# Side-chain substitutions in a minibinder for an anti-sigma factor antagonist

The starting design was a helical minibinder of 63 residues, modelled against an anti-sigma factor antagonist from Mycobacteriaceae.

Target sequence: MSAFDNVPGSELQPHEMIRDRSDGRQLMRRGQYVQQFTEHQVDGVVVVDAVGAVDMLTAPQLQEVVTAALAREPAGLIIDMTRVDFLGSAGMQVLMVTRNRLGPGTRFGVVADGPATSRPLKITGIADLVELFSSLDVALTNFTQ

Starting binder sequence: SEEEQRRVRAELMERVARLVDRAAEGSGESLDTVARRIREFFAFDEESFRVLQETVARRAAAR

Computed backbone of the complex, before any changes:
């Protein structure tokens, strides 16, 4: 028997609590975890709720969530960036990839109304490539009508 | 895929280069100065900024 046949019992450690969930990056704030990218559905429209920064570190998880949502062939996909406080080039690239991967029956929109999100999208011209909405309510009304 | 990512980056940098051109025209600043300000605003990584610089130079040479 090797010395490792009886793996020592492990206590719950902070690093075990930091493991990412499949649908979002885990954020620690004041000792609490917040999922950065979560989803819900309204009338066949998948809504991806984004919080915090969308940059090189976090954009891969946003891409994963969006890719999984698109594979389900929803009637609509909305990325809600209301609570995003920074949108870097990596996040913009996710939006462009998403637009390019749309199926013929899926409508795609982005909720952004602020200096951290809608302004960079408008300035770069990405707002001409995707449907941009000022609020989730407006976007959902538009998608379900 | 890596090919998709490269194409999307190149498309994004074409759009950003048009922004650099417009901002430089409006301000009278050099293309390089404007591109560096835009790099900081969007937090471009090193590779993306190189692609931007190449794109801006190619567009200027085509005039």
């Amino acid at each position: 028997m090797s010395a490792f046949d009886n793996v020592p019992g492990s206590e719950l450690q902070p690093h075990e609590m930091i493991r990412d969930r499949s649908d979002g990056r885990q954020l620690m704030r004041r000792g609490q975890y917040v999922q950065q990218f979560t989803e819900h559905q309204v009338d066949g429209v998948v809504v991806v709720d984004a919080v915090g920064a969308v940059d090189m570190l976090t954009a891969p998880q946003l891409q994963e969530v969006v890719t999984a949502a698109l594979a389900r062939e929803p009637a609509g996909l909305i990325i809600d960036m209301t609570r995003v406080d920074f949108l870097g080039s990596a996040g913009m690239q996710v939006l462009m990839v998403t637009r390019n991967r749309l199926g013929p029956g899926t409508r795609f929109g982005v909720v952004a109304d602020g200096p951290a999100t809608s302004r960079p999208l408008k300035i770069t011209g990405i707002a001409d490539l995707v449907e941009l909405f000022s609020s989730l309510d407006v976007a959902l009304t538009n998608f379900t009508q | 895929s890596e090919e998709e990512q490269r194409r999307v980056r190149a498309e994004l940098m074409e759009r950003v280069a048009r922004l650099v051109d417009r901002a430089a025209e409006g301000s009278g600043e050099s293309l390089d100065t404007v591109a560096r300000r835009i790099r900081e605003f969007f937090a471009f990584d090193e590779e993306s900024f190189r692609v931007l610089q190449e794109t801006v130079a190619r567009r200027a040479a085509a005039r």

The binder's first helix lay across a largely nonpolar target surface that included Met92, Met96, Val97, Ile123 and Ile126, with a salt bridge to target Arg101 at one end. The end of its second helix met target Ser89 and Pro120, and the following loop reached target Phe86 and Met56.

All structures and binding changes here were predicted by computation, and none was confirmed by measurement. Each variant was made from the running best, initially the starting design, and compared with it.

## The helices and the loop

The first variant carried lysine in place of Arg15 and tyrosine in place of Ser48. Arg15, in helix 1, had hydrogen-bonded to the backbone of target Gly125 and rested on Leu129, while Ser48, in helix 3, had grazed target Gln93. Predicted binding was judged far worse than that of the running best. No reliable bound arrangement emerged, and neither substitution could be blamed separately.

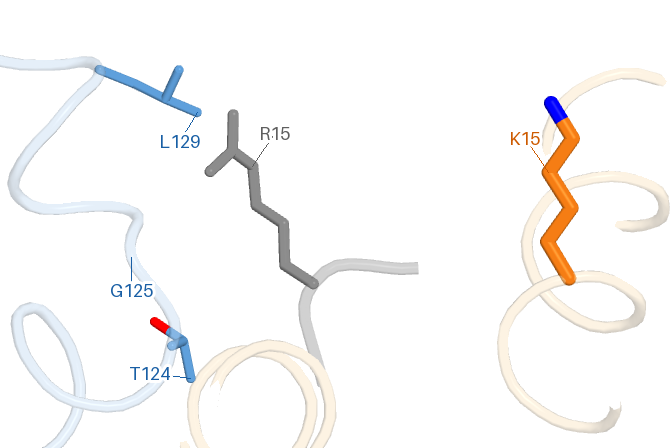
Lysine (orange) in place of Arg15 (gray), overlaid on the earlier pose, with target Thr124, Gly125 and Leu129 (blue). In every panel, a dashed line is a polar contact in that particular model; the description keeps to bonds found in a majority of the models.

Threonine was tried in place of Phe44, a loop residue that lay against target Ser89. Versus the running best, it was predicted to bind worse. Thr44 only brushed target Met56 and Leu57, and the binder shifted, gaining contacts with target Gln93 and Gly88 while its Phe42 lost hold of target Ser89, Met92 and Pro120. A small polar side chain may have supported the loop less well.

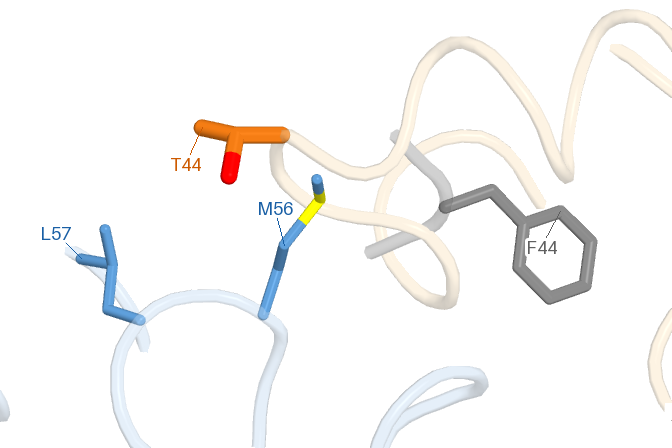
Threonine in place of Phe44, with the old binder overlaid on the new pose, near target Met56 and Leu57.

Asparagine in place of Glu4 came with valine in place of Phe42. Glu4 had formed the salt bridge with target Arg101. Phe42, in helix 2, had packed against target Met92, Pro120 and Thr124 and shared a backbone hydrogen bond with Ser89. In the model, this variant engaged the target far less strongly than the running best did. It had no dependable placement, possibly through loss of the charge pair, the ring or both.

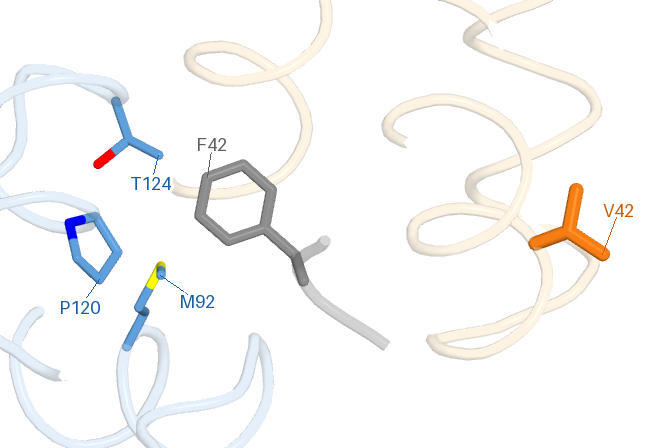
Valine in place of Phe42, overlaid on the earlier pose, with target Met92, Pro120 and Thr124.

Asparagine went in place of Phe41, a helix 2 residue in marginal contact with target Phe86 and Pro120. The substitution was neutral for predicted affinity and was not kept. Asn41 still grazed target Phe86, and the ring seemed to have contributed little.

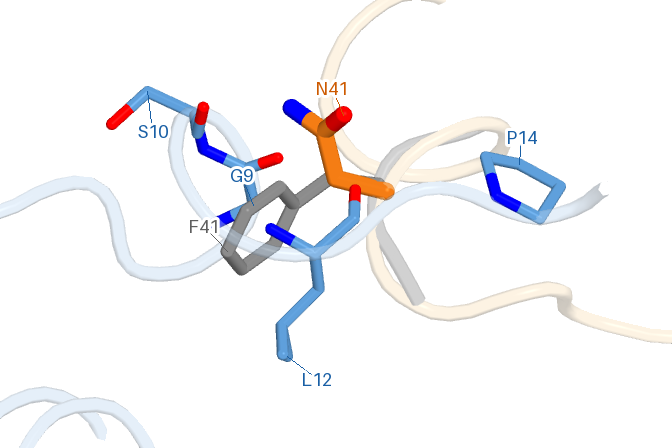
Asparagine in place of Phe41, with the old binder overlaid on the new pose, and target Gly9, Ser10, Leu12 and Pro14.

Glutamate in place of Arg15 reversed the charge of the side chain that had met target Gly125 and Leu129. When it was introduced, the modelled complex was far weaker, with no trustworthy pose. A carboxylate cannot donate a hydrogen bond to a backbone carbonyl, and it probably suited the nonpolar neighbours poorly.

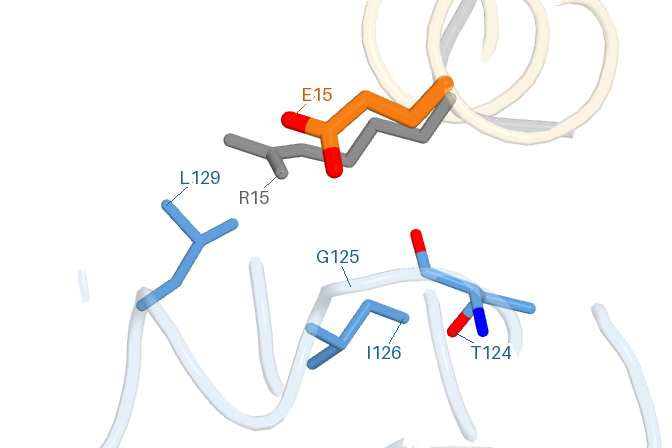
Glutamate in place of Arg15, overlaid on the earlier pose, with target Thr124, Gly125, Ile126 and Leu129.

Threonine was put in place of Leu12, which had reached from helix 1 to target Ser89, Met92, Gln93, Met96 and Ile126. Set against the running best, its computed binding was far worse. The binder could not be placed with confidence. Shorter, more polar and less suited to a helix, threonine probably left this central patch poorly filled.

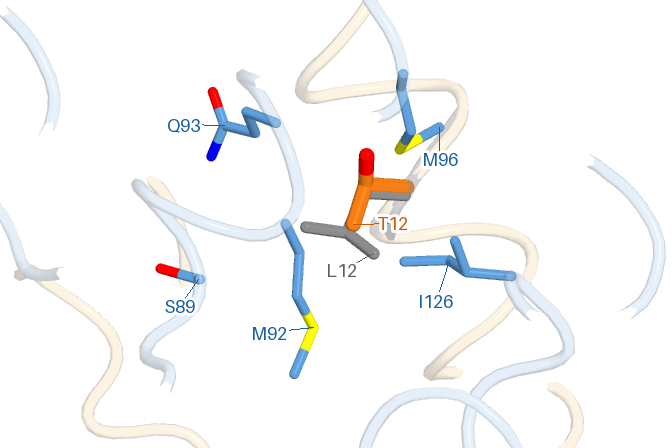
Threonine in place of Leu12, overlaid on the earlier pose, with target Ser89, Met92, Gln93, Met96 and Ile126.

Tryptophan in place of Val8 was paired with tyrosine in place of Arg15. Val8, in helix 1, had rested on target Gln93, Met96 and Val97, and Arg15 had met target Gly125 and Leu129. Versus the running best, the variant was expected to bind far worse. No clear pose was found. The large rings may have crowded the helix away, although their effects were not separated.

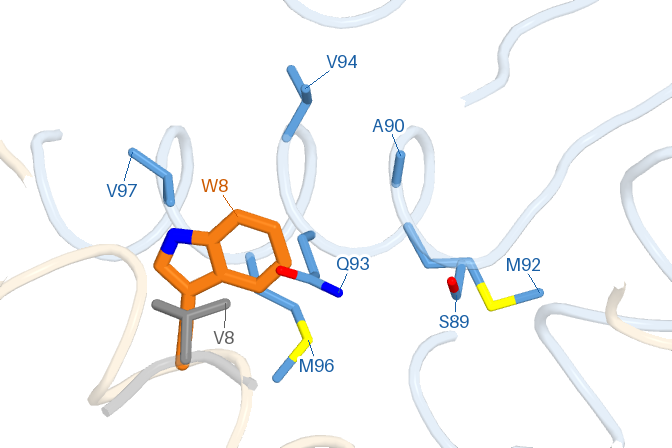
Tryptophan in place of Val8, overlaid on the earlier pose, with target residues including Gln93, Met96 and Val97.

## Helix 2 and the adjoining loop

Another variant had alanine in place of Ile38 and arginine in place of Phe42. Ile38 had made no lasting target contact, whereas Phe42 had sat among target Met92, Pro120 and Thr124. The variant was predicted to engage the target far less strongly than the running best did, and its placement was uncertain. A charge in that nonpolar site was a plausible cause, but trimming Ile38 might also have loosened the binder's fold.

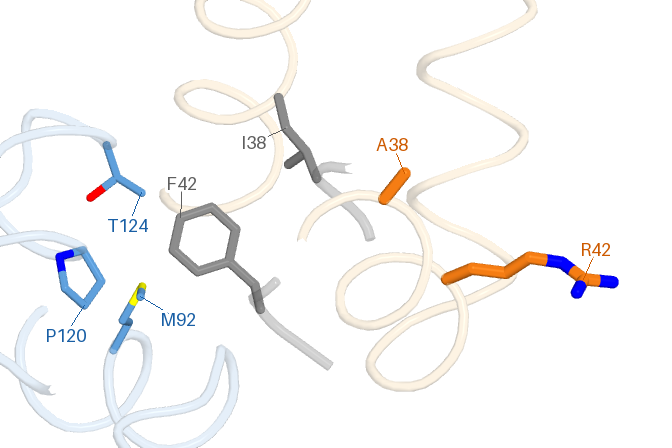
Arginine in place of Phe42 and alanine in place of Ile38, overlaid on the earlier pose, with target Met92, Pro120 and Thr124.

Histidine in place of Phe42 offered the same target site a different ring. The substitution reduced predicted affinity. His42 kept the backbone hydrogen bond to target Ser89 and the packing against Met92 and Pro120, but no longer rested on Thr124. The smaller, more polar ring apparently did only part of phenylalanine's job.

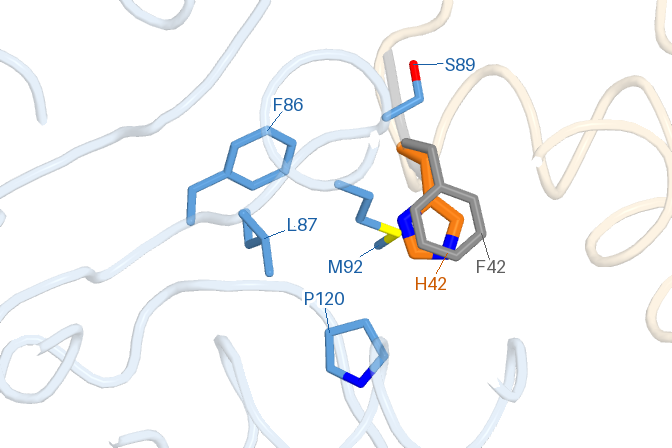
Histidine in place of Phe42, with the old binder overlaid on the new pose, near target Phe86, Ser89, Met92 and Pro120.

Tyrosine went in place of Asp45, the loop residue lying against target Met56. With this change, the computed complex was far weaker. Tyr45 found no stable contact, and the binder moved. Its Arg15 and Arg18 gained hydrogen bonds to the backbone of target Thr124, but its Phe42 parted from target Ser89, Met92 and Pro120. Aspartate may have helped shape the loop that positioned Phe42.

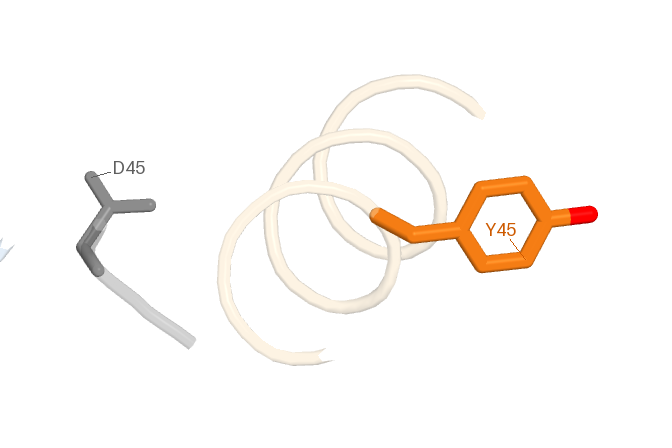
Tyrosine in place of Asp45, with the old binder overlaid on the new pose and no target residue near enough to draw.

## Helix 1 beside target Met96

Aspartate in place of Glu11 shortened a side chain that had leaned on target Met96. Its predicted binding was judged about equivalent to that of the running best, which remained the starting design. Asp11 still reached target Met96, although binder Leu12 lost contact with target Ile126. Either acidic side chain seemed adequate here.

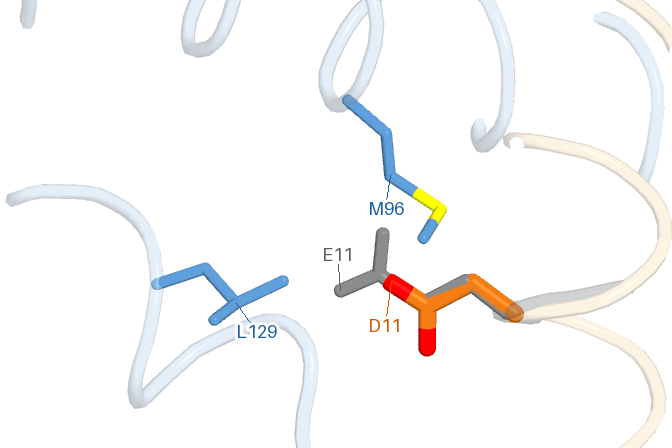
Aspartate in place of Glu11, with target Met96 and Leu129.

Alanine in place of Val8 was combined with leucine in place of Arg15. Valine had touched target Gln93, Met96 and Val97, and arginine target Gly125 and Leu129. Versus the running best, this variant was predicted to bind far better, and both substitutions were carried forward.

Ala8 lay against target Met96 and Val97, and Leu15 against target Ile126 and Leu129. Binder Gln5 gained hydrogen bonds to target Gln63 and Gln93, and binder Glu4 added packing against target Arg101, while binder Glu11 and Leu12 came away from target Met96. Alanine may have let the helix settle differently while leucine matched a nonpolar patch, but this variant alone could not divide the credit.

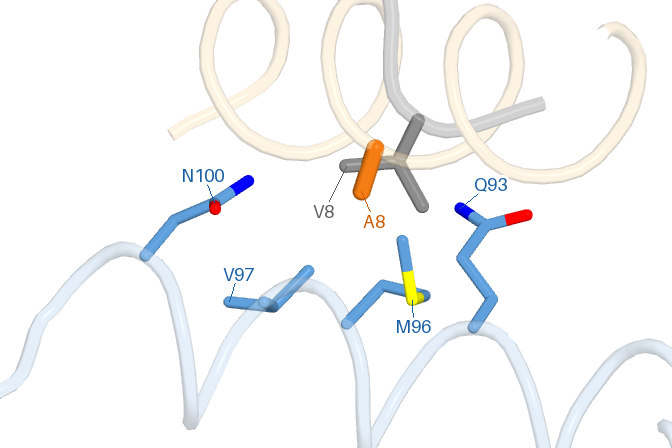
Alanine in place of Val8, with target Gln93, Met96, Val97 and Asn100.

## Across the binding face

Glutamate was tried in place of Phe41, which by now had no persistent target contact. In the model, the variant engaged the target more strongly than the running best did, and took its place. Glu41 only skimmed target Phe86, so its contacts in this model did not explain the gain. Since asparagine had been neutral here, albeit in the starting design, the charge may have mattered more than removal of the ring.

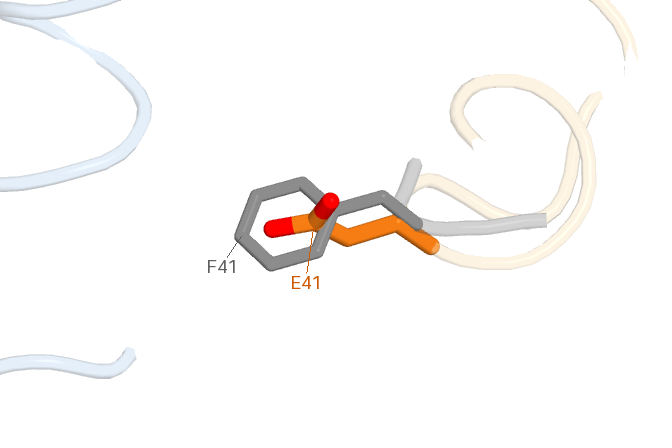
Glutamate in place of Phe41, with no target residue near enough to draw.

Valine in place of Ala8 restored the original residue where alanine had touched target Met96 and Val97. The substitution lowered computed affinity, so alanine stayed. Val8 met target Gln93 and Val97, and binder Glu11 and Leu12 regained target Met96. However, binder Gln5 lost its hydrogen bonds to target Gln63 and Gln93, and binder Glu11 lost its bond to target Asn100. This comparison isolated position 8 and suggested that a small side chain let those polar groups meet.

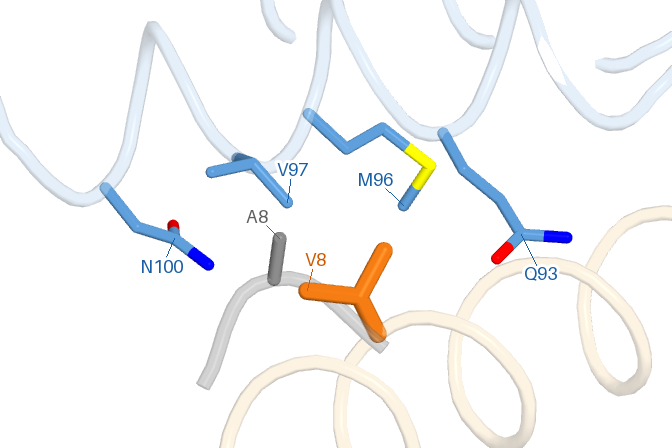
Valine in place of Ala8, with target Gln93, Met96, Val97 and Asn100.

Isoleucine went in place of Phe44, whose ring had lain against target Ser89. When it was introduced, the predicted complex was tighter, and the variant became the running best. Ile44 made only glancing contact with target Ser89, but binder Phe42 gained packing against target Ile123. Given threonine's poorer result, the loop probably benefited from a side chain that was compact yet still hydrophobic.

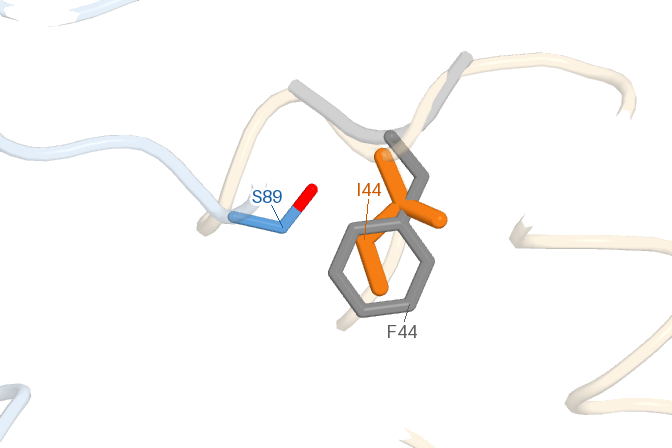
Isoleucine in place of Phe44, with target Ser89.

## The N-terminal turns of helix 1

Methionine was put in place of Arg9, which had lightly touched target Gln93. Modelled binding was judged much the same as that of the running best, and arginine was retained. Met9 made a similarly faint contact, suggesting that charge mattered little at this peripheral position.

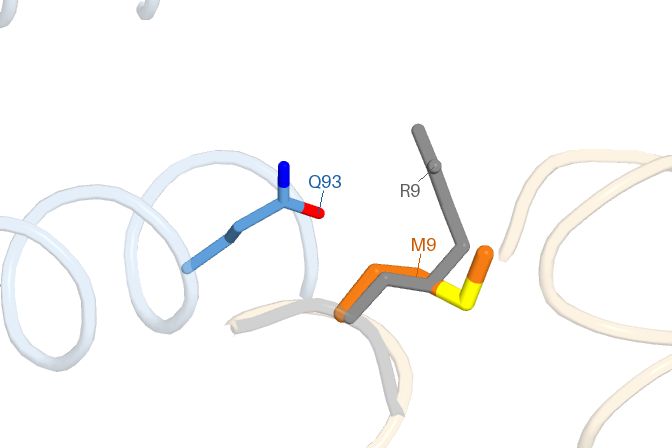
Methionine in place of Arg9, with target Gln93.

Glutamine in place of Glu4 neutralized a side chain that had both packed against target Arg101 and formed a salt bridge with it. Versus the running best, the variant was predicted to bind about equally well, and it was not adopted. Gln4 merely grazed target Val97 and Arg101. The salt bridge apparently added little, as is common where water competes for charged groups.

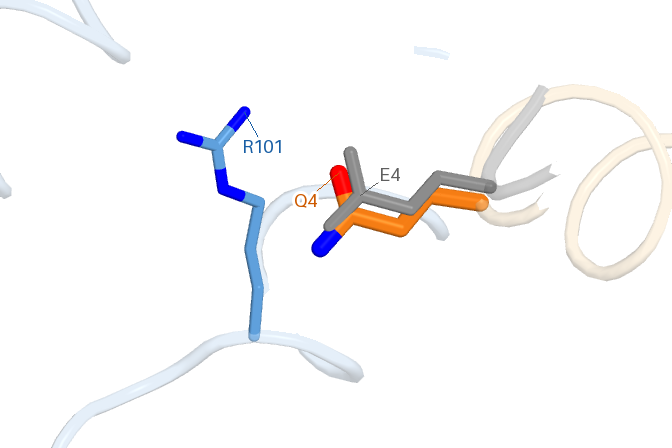
Glutamine in place of Glu4, with target Arg101.

## The turn beside target Met56 and Phe86

Alanine in place of Asp45 trimmed the loop side chain that had rested on target Met56. This variant was computed to engage the target far less strongly than the running best did. The binder shifted, leaving Ala45 just brushing target Ser89. With both a large and a small replacement faring badly, aspartate's charge or hydrogen bonding seemed important, although its contact with target Met56 did not reveal why.

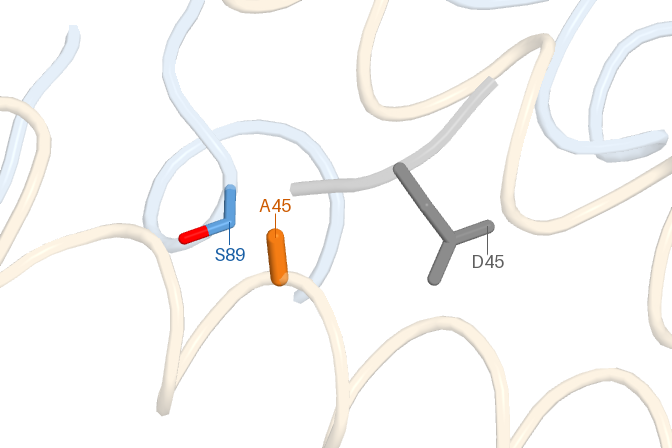
Alanine in place of Asp45, with the old binder overlaid on the new pose, near target Ser89.

Glycine in place of Phe42 came with methionine in place of Ala43. Phe42 had bonded to the backbone of target Ser89 and nestled among Met92, Pro120, Ile123 and Thr124, while Ala43 had touched target Phe86. The substitutions greatly reduced predicted affinity and were not kept. In a shifted pose, Gly42 had no consistent contact, Met43 grazed target Ser89, and binder Arg22 lost its hydrogen bond to the backbone of target Ile123. Loss of the ring was a likely cause, though methionine may have contributed.

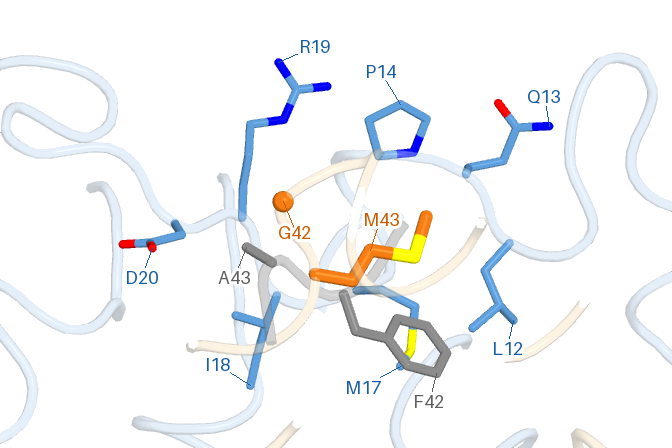
Glycine in place of Phe42 and methionine in place of Ala43, with the old binder overlaid on the new pose, near target Leu12, Pro14, Met17 and Ile18.

## The interface as a whole

The best design overall carried alanine in place of Val8, leucine in place of Arg15, glutamate in place of Phe41 and isoleucine in place of Phe44. It was predicted to bind far better than the start, with a confidently modelled interface. In that model, Glu41 formed a salt bridge with target Arg119, a possible reason for its benefit, while the packing seen earlier for Leu15 was no longer evident.

Final binder sequence: SEEEQRRARAELMELVARLVDRAAEGSGESLDTVARRIREEFAIDEESFRVLQETVARRAAAR

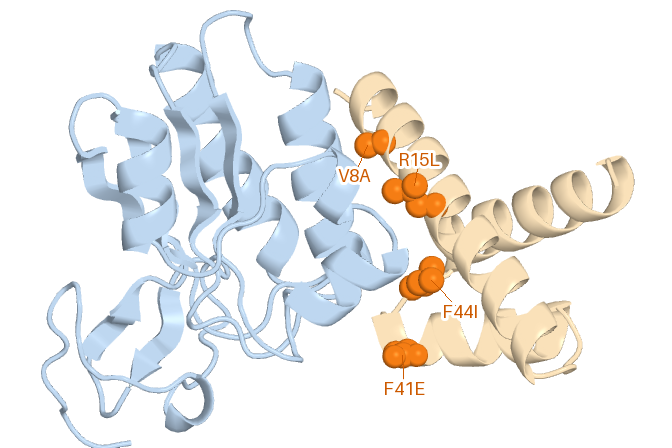
The whole final complex, with the target pale blue, the binder pale orange and the side chains that differ from the start as orange spheres.

The predictions favored a binder anchored by two hydrophobic side chains: leucine at position 12, against target Met92 and Ile126, and phenylalanine at position 42, among target Met92, Pro120, Ile123 and Thr124 with its backbone bonded to Ser89. Along helix 1, they favored a small alanine at position 8, which appeared to let binder Gln5 reach target Gln63 and Gln93, together with leucine at position 15, a substitution never tested alone. Around the loop, they favored glutamate at 41, a compact hydrophobic residue at 44 and aspartate at 45. Binder positions 4, 9 and 11 tolerated the single substitutions tried.

The predictions argued against smaller or more polar residues at either anchor, a negative charge at 15, extra bulk at 8, threonine at 44, and tyrosine or alanine at 45. Several unfavorable substitutions moved the whole binder, so the side chains preferred for this target were those that also left its anchors seated.